The target is a DUF2188 domain-containing protein from Pseudoxanthomonas.

Target sequence: MMTFDLFHAPAQDGLYALSINESPPLHFASRGAALSYAVKLATQRQQQGLDYAINIEGGDGRWRLFEGWRLCA

Starting minibinder sequence: MSPEERKAIKELIPIVQTIIDVAIIIYDMIDNPEEYPPDVFKSKKAIEVYRAIAKKMEGMSKEEKREYIMRLHREAEEILKRLMALQ

This is the structural model for those sequences.
């Protein structure tokens, strides 16, 4: 399982953080760039038959989960 | 499986994958429209998918749009799963 976490607010330096599993976050100039990168990697995983999960933090503090299919779940 | 059926499956997979990808981006656009430039979708296929989804969402509230997109994504993932299992 590869899990992506897109945080709502930019960091102090104005960059948007995208966390992948327990790795240090990647930083992007825009929210759109961060989410597009996550979607691209998730697509690559699905083409290999692997799971993904993308969590998006909204401005209301709520997280929304988009997850890929699992063959035997 | 016939060669015709195999060809159809191979052609459908990228279409369904495009729907999945576009749906996730649209979800975030609902509450963050300023974060997405007009040219966020670059391929012809992605643009066509975006336009079709946008048309379906005409007249919906933001909450209705979020619910529709979440359902669309879930359904597209299930279809992709079935197509990939047949390949």
């Amino acid at each position: 399982m590869m899990t992506f976490d897109l945080f709502h607010a930019p960091a102090q330096d104005g960059l948007y953080a995208l966390s992948i599993n327990e790795s240090p976050p990647l930083h992007f100039a825009s929210r759109g760039a961060a989410l597009s990168y996550a979607v691209k990697l998730a697509t690559q995983r699905q083409q290999q038959g692997l799971d993904y999960a993308i969590n998006i933090e909204g401005g209301d503090g709520r997280w929304r989960l988009f997850e890929g299919w699992r063959l035997c779940a | 499986m016939s060669p015709e059926e195999r060809k159809a499956i191979k052609e459908l997979i990228p279409i369904v994958q495009t729907i999945i990808d576009v749906a996730i981006i649209i979800y975030d656009m609902i509450d963050n429209p300023e974060e997405y430039p007009p040219d966020v979708f670059k391929s012809k296929k992605a643009i066509e998918v975006y336009r079709a989804i946008a048309k379906k969402m005409e007249g919906m509230s933001k909450e209705e749009k979020r619910e529709y997109i979440m359902r669309l994504h879930r359904e597209a993932e299930e279809i992709l799963k079935r197509l990939m299992a047949l390949q």

All structures and outcomes here come from comparing computed models, not from measurement.

Trial 1 makes D21N and I25A in the binder's first helix, where D21 touches target V39 and hydrogen-bonds to T43, and I25 rests on target L35. Compared with the parent, here the starting design, the variant loses predicted affinity. N21 keeps both contacts but A25 hardly reaches L35, so lost packing or lost charge may be responsible.

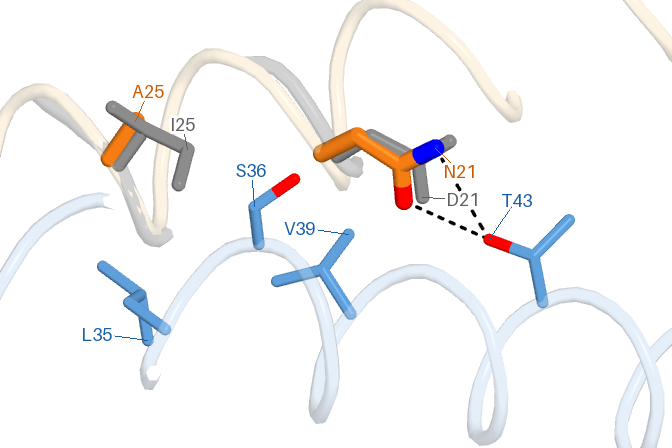
D21N and I25A near target L35, S36, V39 and T43, with old side chains gray, new ones orange and target residues blue. These views use one predicted model apiece and draw its polar contacts as dashes; the text follows the consensus of the predictions, so the two can differ.

Trial 2 pairs Y36V with E77Q. Binder loop residue Y36 lies against target G32, while E77, in the third helix, hydrogen-bonds to target Q46 and Y52. Following these substitutions, the modelled complex is far less stable. Q77 retains those bonds, but V36 leaves the interface, perhaps because valine is too short to cover the glycine.

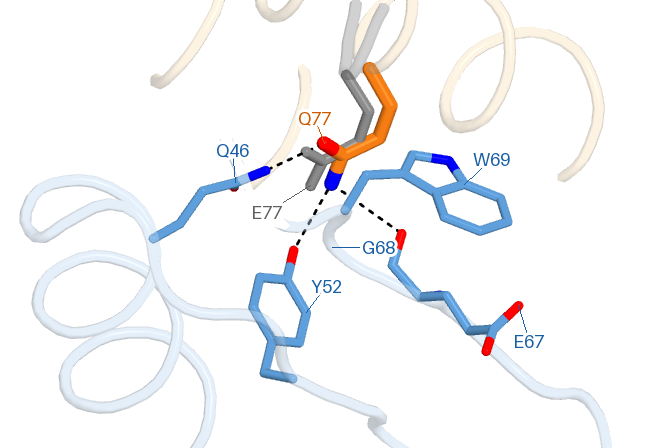
E77Q with target Q46, Y52, E67, G68 and W69.

Trial 3 combines I20L, at a first-helix position grazing target Q46 and Y52, with Y36F over target G32. The predicted consequence for complex formation is a large loss. L20 stays peripheral and F36 touches target G32 and L35, but binder E77 separates from target Y52, so the damage may be indirect.

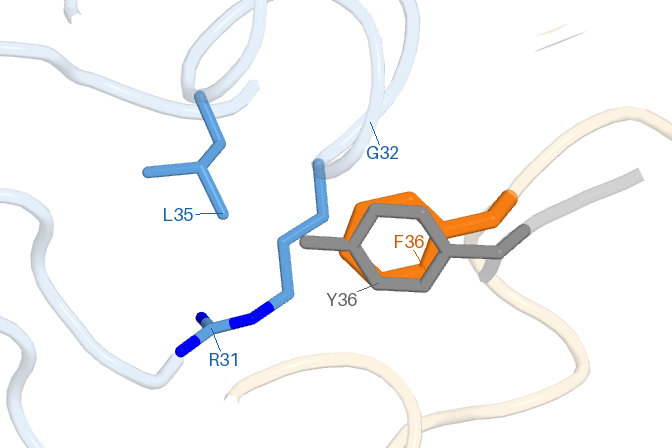
Y36F beside target R31, G32 and L35.

Trial 4 makes I20Y and E35Y. I20 has only glancing contacts, whereas loop residue E35 hydrogen-bonds to target Y16 and touches R31. Once both are replaced, the predicted interaction is badly undermined. Y20 bonds to target Y52, and Y35 meets target H8, Y16 and R31. These contacts may not repay the removal of a negative charge beside an arginine.

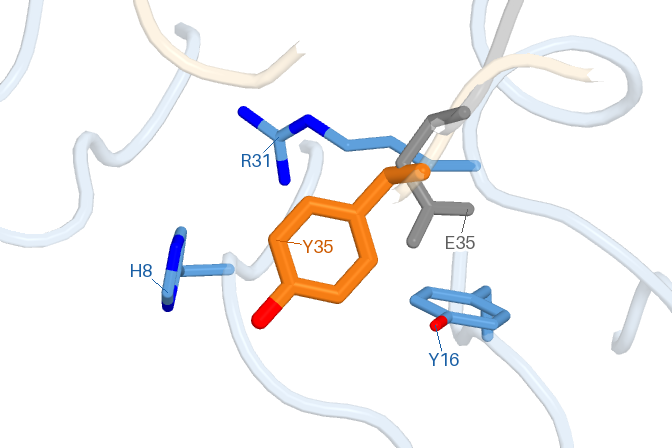
E35Y with target H8, Y16 and R31.

Trial 5 introduces D28Q and E77T. First-helix D28 forms a salt bridge with target R31, and E77 bonds to target Q46 and Y52. Put simply, this binder is expected to stick much less tightly. Q28 touches only target L35, and T77 shifts to target G68 and W69. Losing two polar anchors is the likely cause.

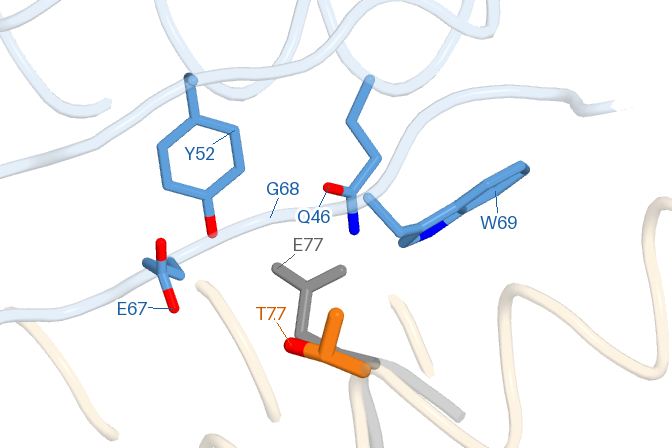
E77T near target Q46, Y52, E67, G68 and W69.

Trial 6 makes I20Y and E77F, replacing two neighbours of target Q46 and Y52. Relative to the parent, predicted affinity falls sharply. Y20 bonds to target Y52 and the E67 backbone, while F77 leans on target G68 and W69. Phenylalanine cannot supply glutamate's hydrogen bonds, which probably contributes.

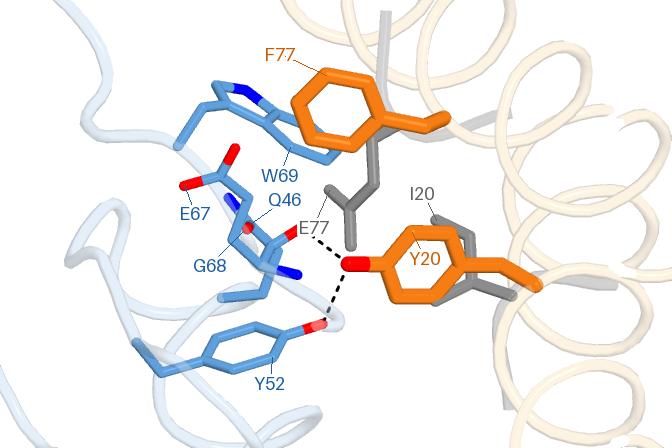
E77F and I20Y with target Q46, Y52, E67, G68 and W69.

Trial 7 tests I24M and K81V. First-helix I24 sits against target L35, V39 and F66, and third-helix K81 against target L71. After the change, the modelled complex is about equally stable, and the parent is kept. M24 trades L35 for target Y52 and I54, and V81 still touches L71, suggesting an even exchange of nonpolar packing.

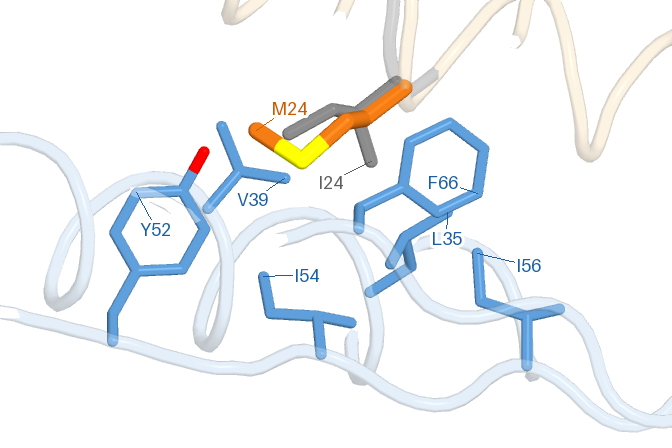
I24M among target L35, V39, Y52, I54, I56 and F66.

Trial 8 makes K7R, in the first helix away from the interface, and M84A, where the third helix touches target Q47. The computed result is a gain in binding, and this design becomes the parent. R7 makes no lasting contact, while binder A84 and L80 now meet target L71. A smaller residue may let the helix settle there, although an effect of R7 cannot be excluded.

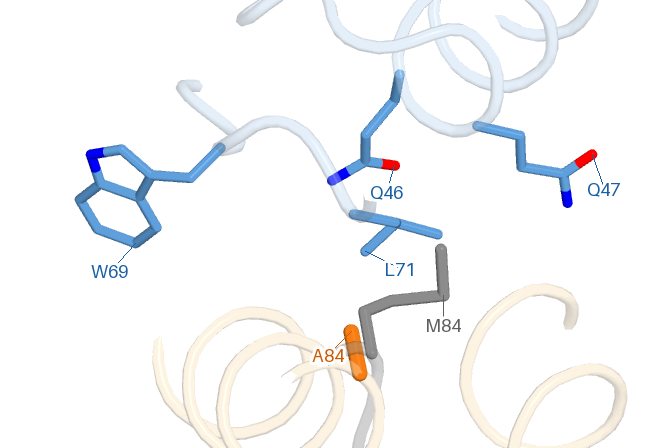
M84A near target Q46, Q47, W69 and L71.

Trial 9 adds Q17L and V40I. In this parent, first-helix Q17 touches target T43 but no longer bonds to Q46, and loop residue V40 brushes target S36. With both substitutions made, the predicted interaction is strengthened, and both pass into the new parent. L17 covers target T43 and Q47, and I40 reaches target G32. Extra nonpolar contact at either site could explain the gain.

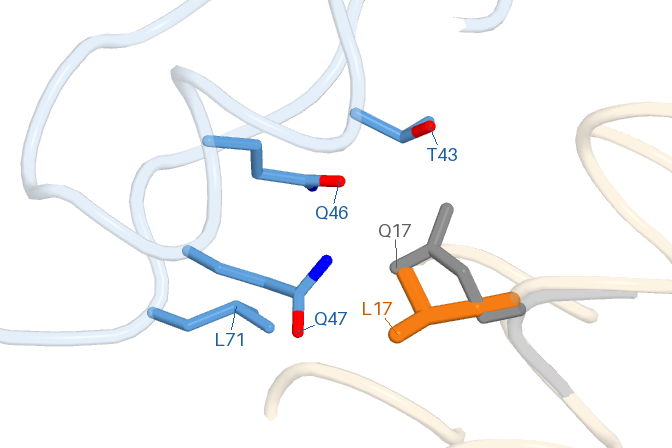
Q17L with target T43, Q46, Q47 and L71.

Trial 10 changes the binder loop with N32E and Y36V, whose old side chains touch target R31 and G32, respectively. In short, the binder is predicted to hold far less tightly. E32 gains a salt bridge to R31, but V36 loses contact and binder E35 releases target Y16 and R31. The new charge pair apparently cannot offset a disturbed loop.

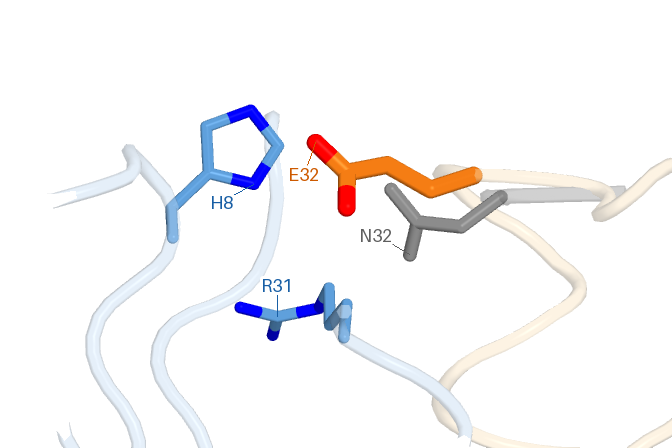
N32E beside target H8 and R31.

Trial 11 makes I20T and M70D. I20 skims target T43 and Y52, and third-helix M70 rests on target F66. Against the parent, predicted affinity is essentially unchanged, and neither substitution is kept. T20 remains marginal and D70 scarcely meets F66, suggesting that neither position contributes much.

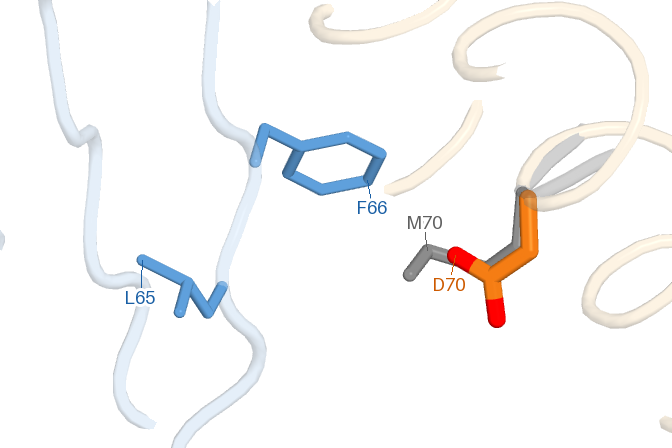
M70D near target L65 and F66.

Trial 12 introduces I24W, facing target V39 and F66, and E77Y, at the residue bonded to target Q46 and Y52. Following these substitutions, the computed complex is much less stable. W24 adds target L35, I54 and I56, but Y77 lacks both bonds, and binder D21 loses its bond to target T43. The bulky rings may displace the helices.

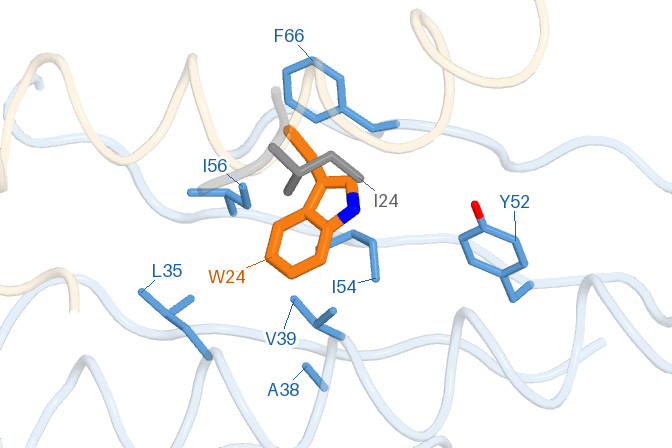
I24W among target L35, A38, V39, Y52, I54, I56 and F66.

Trial 13 makes L17S and Y36S, replacing the side chains that cover target T43, Q47 and G32. The predicted effect on complex formation is a heavy loss. S17 bonds to target Q46, and S36 finds no steady partner. Serine is probably too small to replace the packing at these sites.

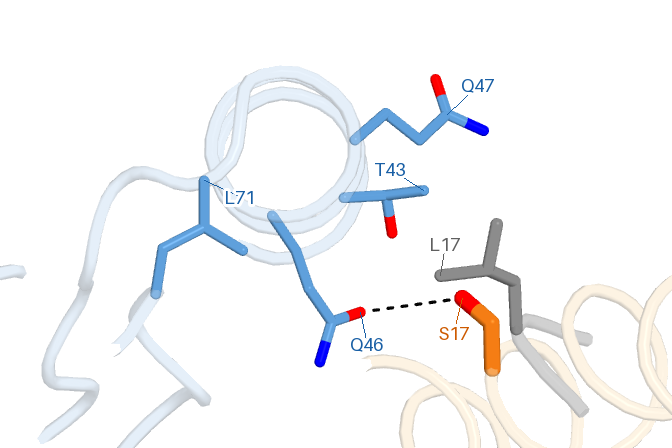
L17S with target T43, Q46, Q47 and L71.

Trial 14 pairs D21A, at the contact with target V39 and T43, with A84K, next to target L71. Once they are made, the modelled interaction is weakened. K84 keeps L71 and bonds to the target's Q47 backbone, while A21 loses the T43 bond and most of its packing. Those losses, or renewed bulk at position 84, may account for the result.

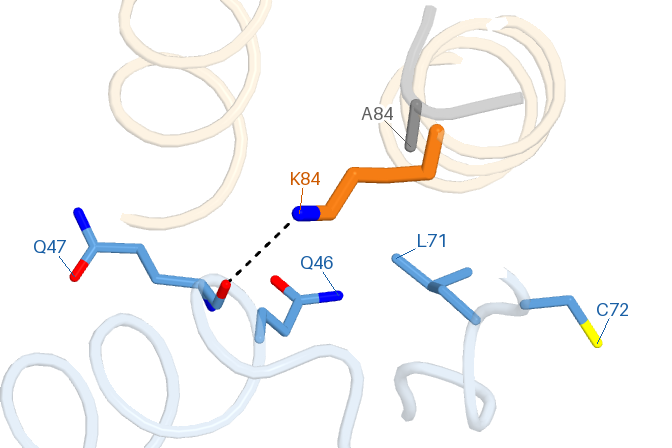
A84K near target Q46, Q47, L71 and C72.

Trial 15 tests L17R, over target T43 and Q47, with Y36F, over target G32. Simply stated, the binder is expected to stick less tightly. R17 exchanges Q47 packing for a bond to target Q46, and F36 touches target G32 and L35. Both designs containing Y36F fare poorly, hinting that the hydroxyl matters, though the contacts do not show why.

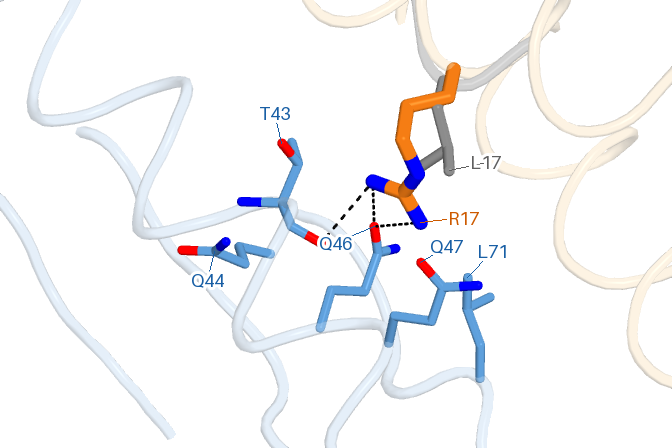
L17R with target T43, Q44, Q46, Q47 and L71.

Trial 16 makes I24Y, against target V39 and F66, and Y36H, against target G32. In comparison with the parent, predicted affinity drops steeply. Y24 packs widely and bonds to target Y52, but binder H36 and L17 lose their packing. As with tryptophan, a ring at position 24 may gain contacts at its neighbours' expense.

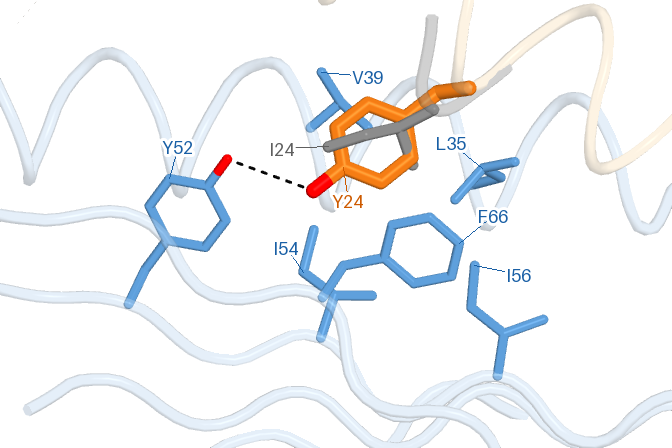
I24Y among target L35, V39, Y52, I54, I56 and F66.

Trial 17 combines I25K and E77S. I25 spans target L35, S36 and V39, while E77 bonds to target Q46 and Y52 and lies against Y52 and G68. After these substitutions, the modelled complex is far less stable. K25 contacts only S36, and S77 keeps the bonds without the packing. Hydrogen bonds alone seem insufficient here.

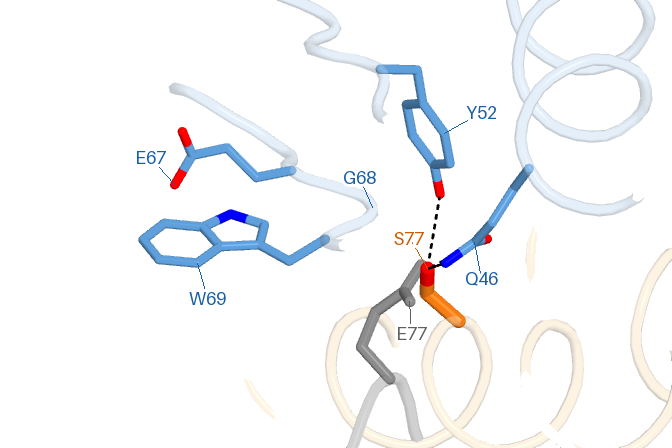
E77S with target Q46, Y52, E67, G68 and W69.

The best design comes from trial 9 and carries K7R, Q17L, V40I and M84A. Its interface is modelled with confidence, and its predicted binding is far better than that of the starting design.

Final sequence: MSPEERRAIKELIPIVLTIIDVAIIIYDMIDNPEEYPPDIFKSKKAIEVYRAIAKKMEGMSKEEKREYIMRLHREAEEILKRLAALQ

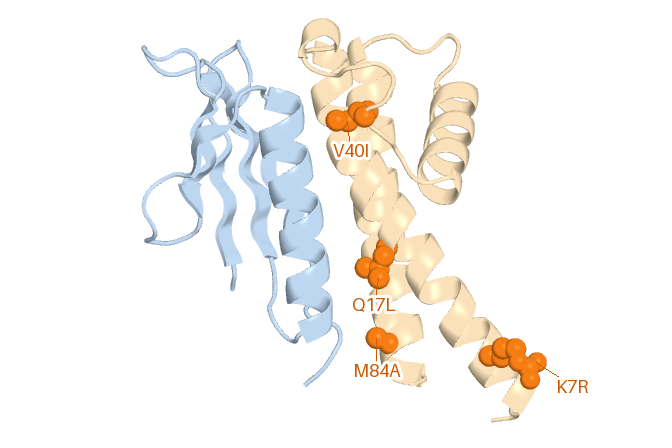
The final complex, with the target pale blue, the binder pale orange and the K7R, Q17L, V40I and M84A side chains as orange spheres.

The predictions favor a binder whose first helix lays medium-sized nonpolar residues along the target: L17 on T43 and Q47, I24 on V39 and F66, and I25 on L35, S36 and V39. Methionine appears tolerable at position 24. Around these sit acidic anchors, with binder D21 meeting target T43, D28 and E35 meeting target R31 and Y16, and E77 meeting target Q46 and Y52. The preferred design also covers target G32 with Y36 and I40, and places a small A84 with L80 against target L71. Binder position 70 seems more permissive.

The models disfavor designs that replace Y36 or E77, neutralize the other anchors, put aromatic rings at position 24, or put polar residues at 17 or 25. Because every substitution comes paired with another, these single-position preferences remain inferences.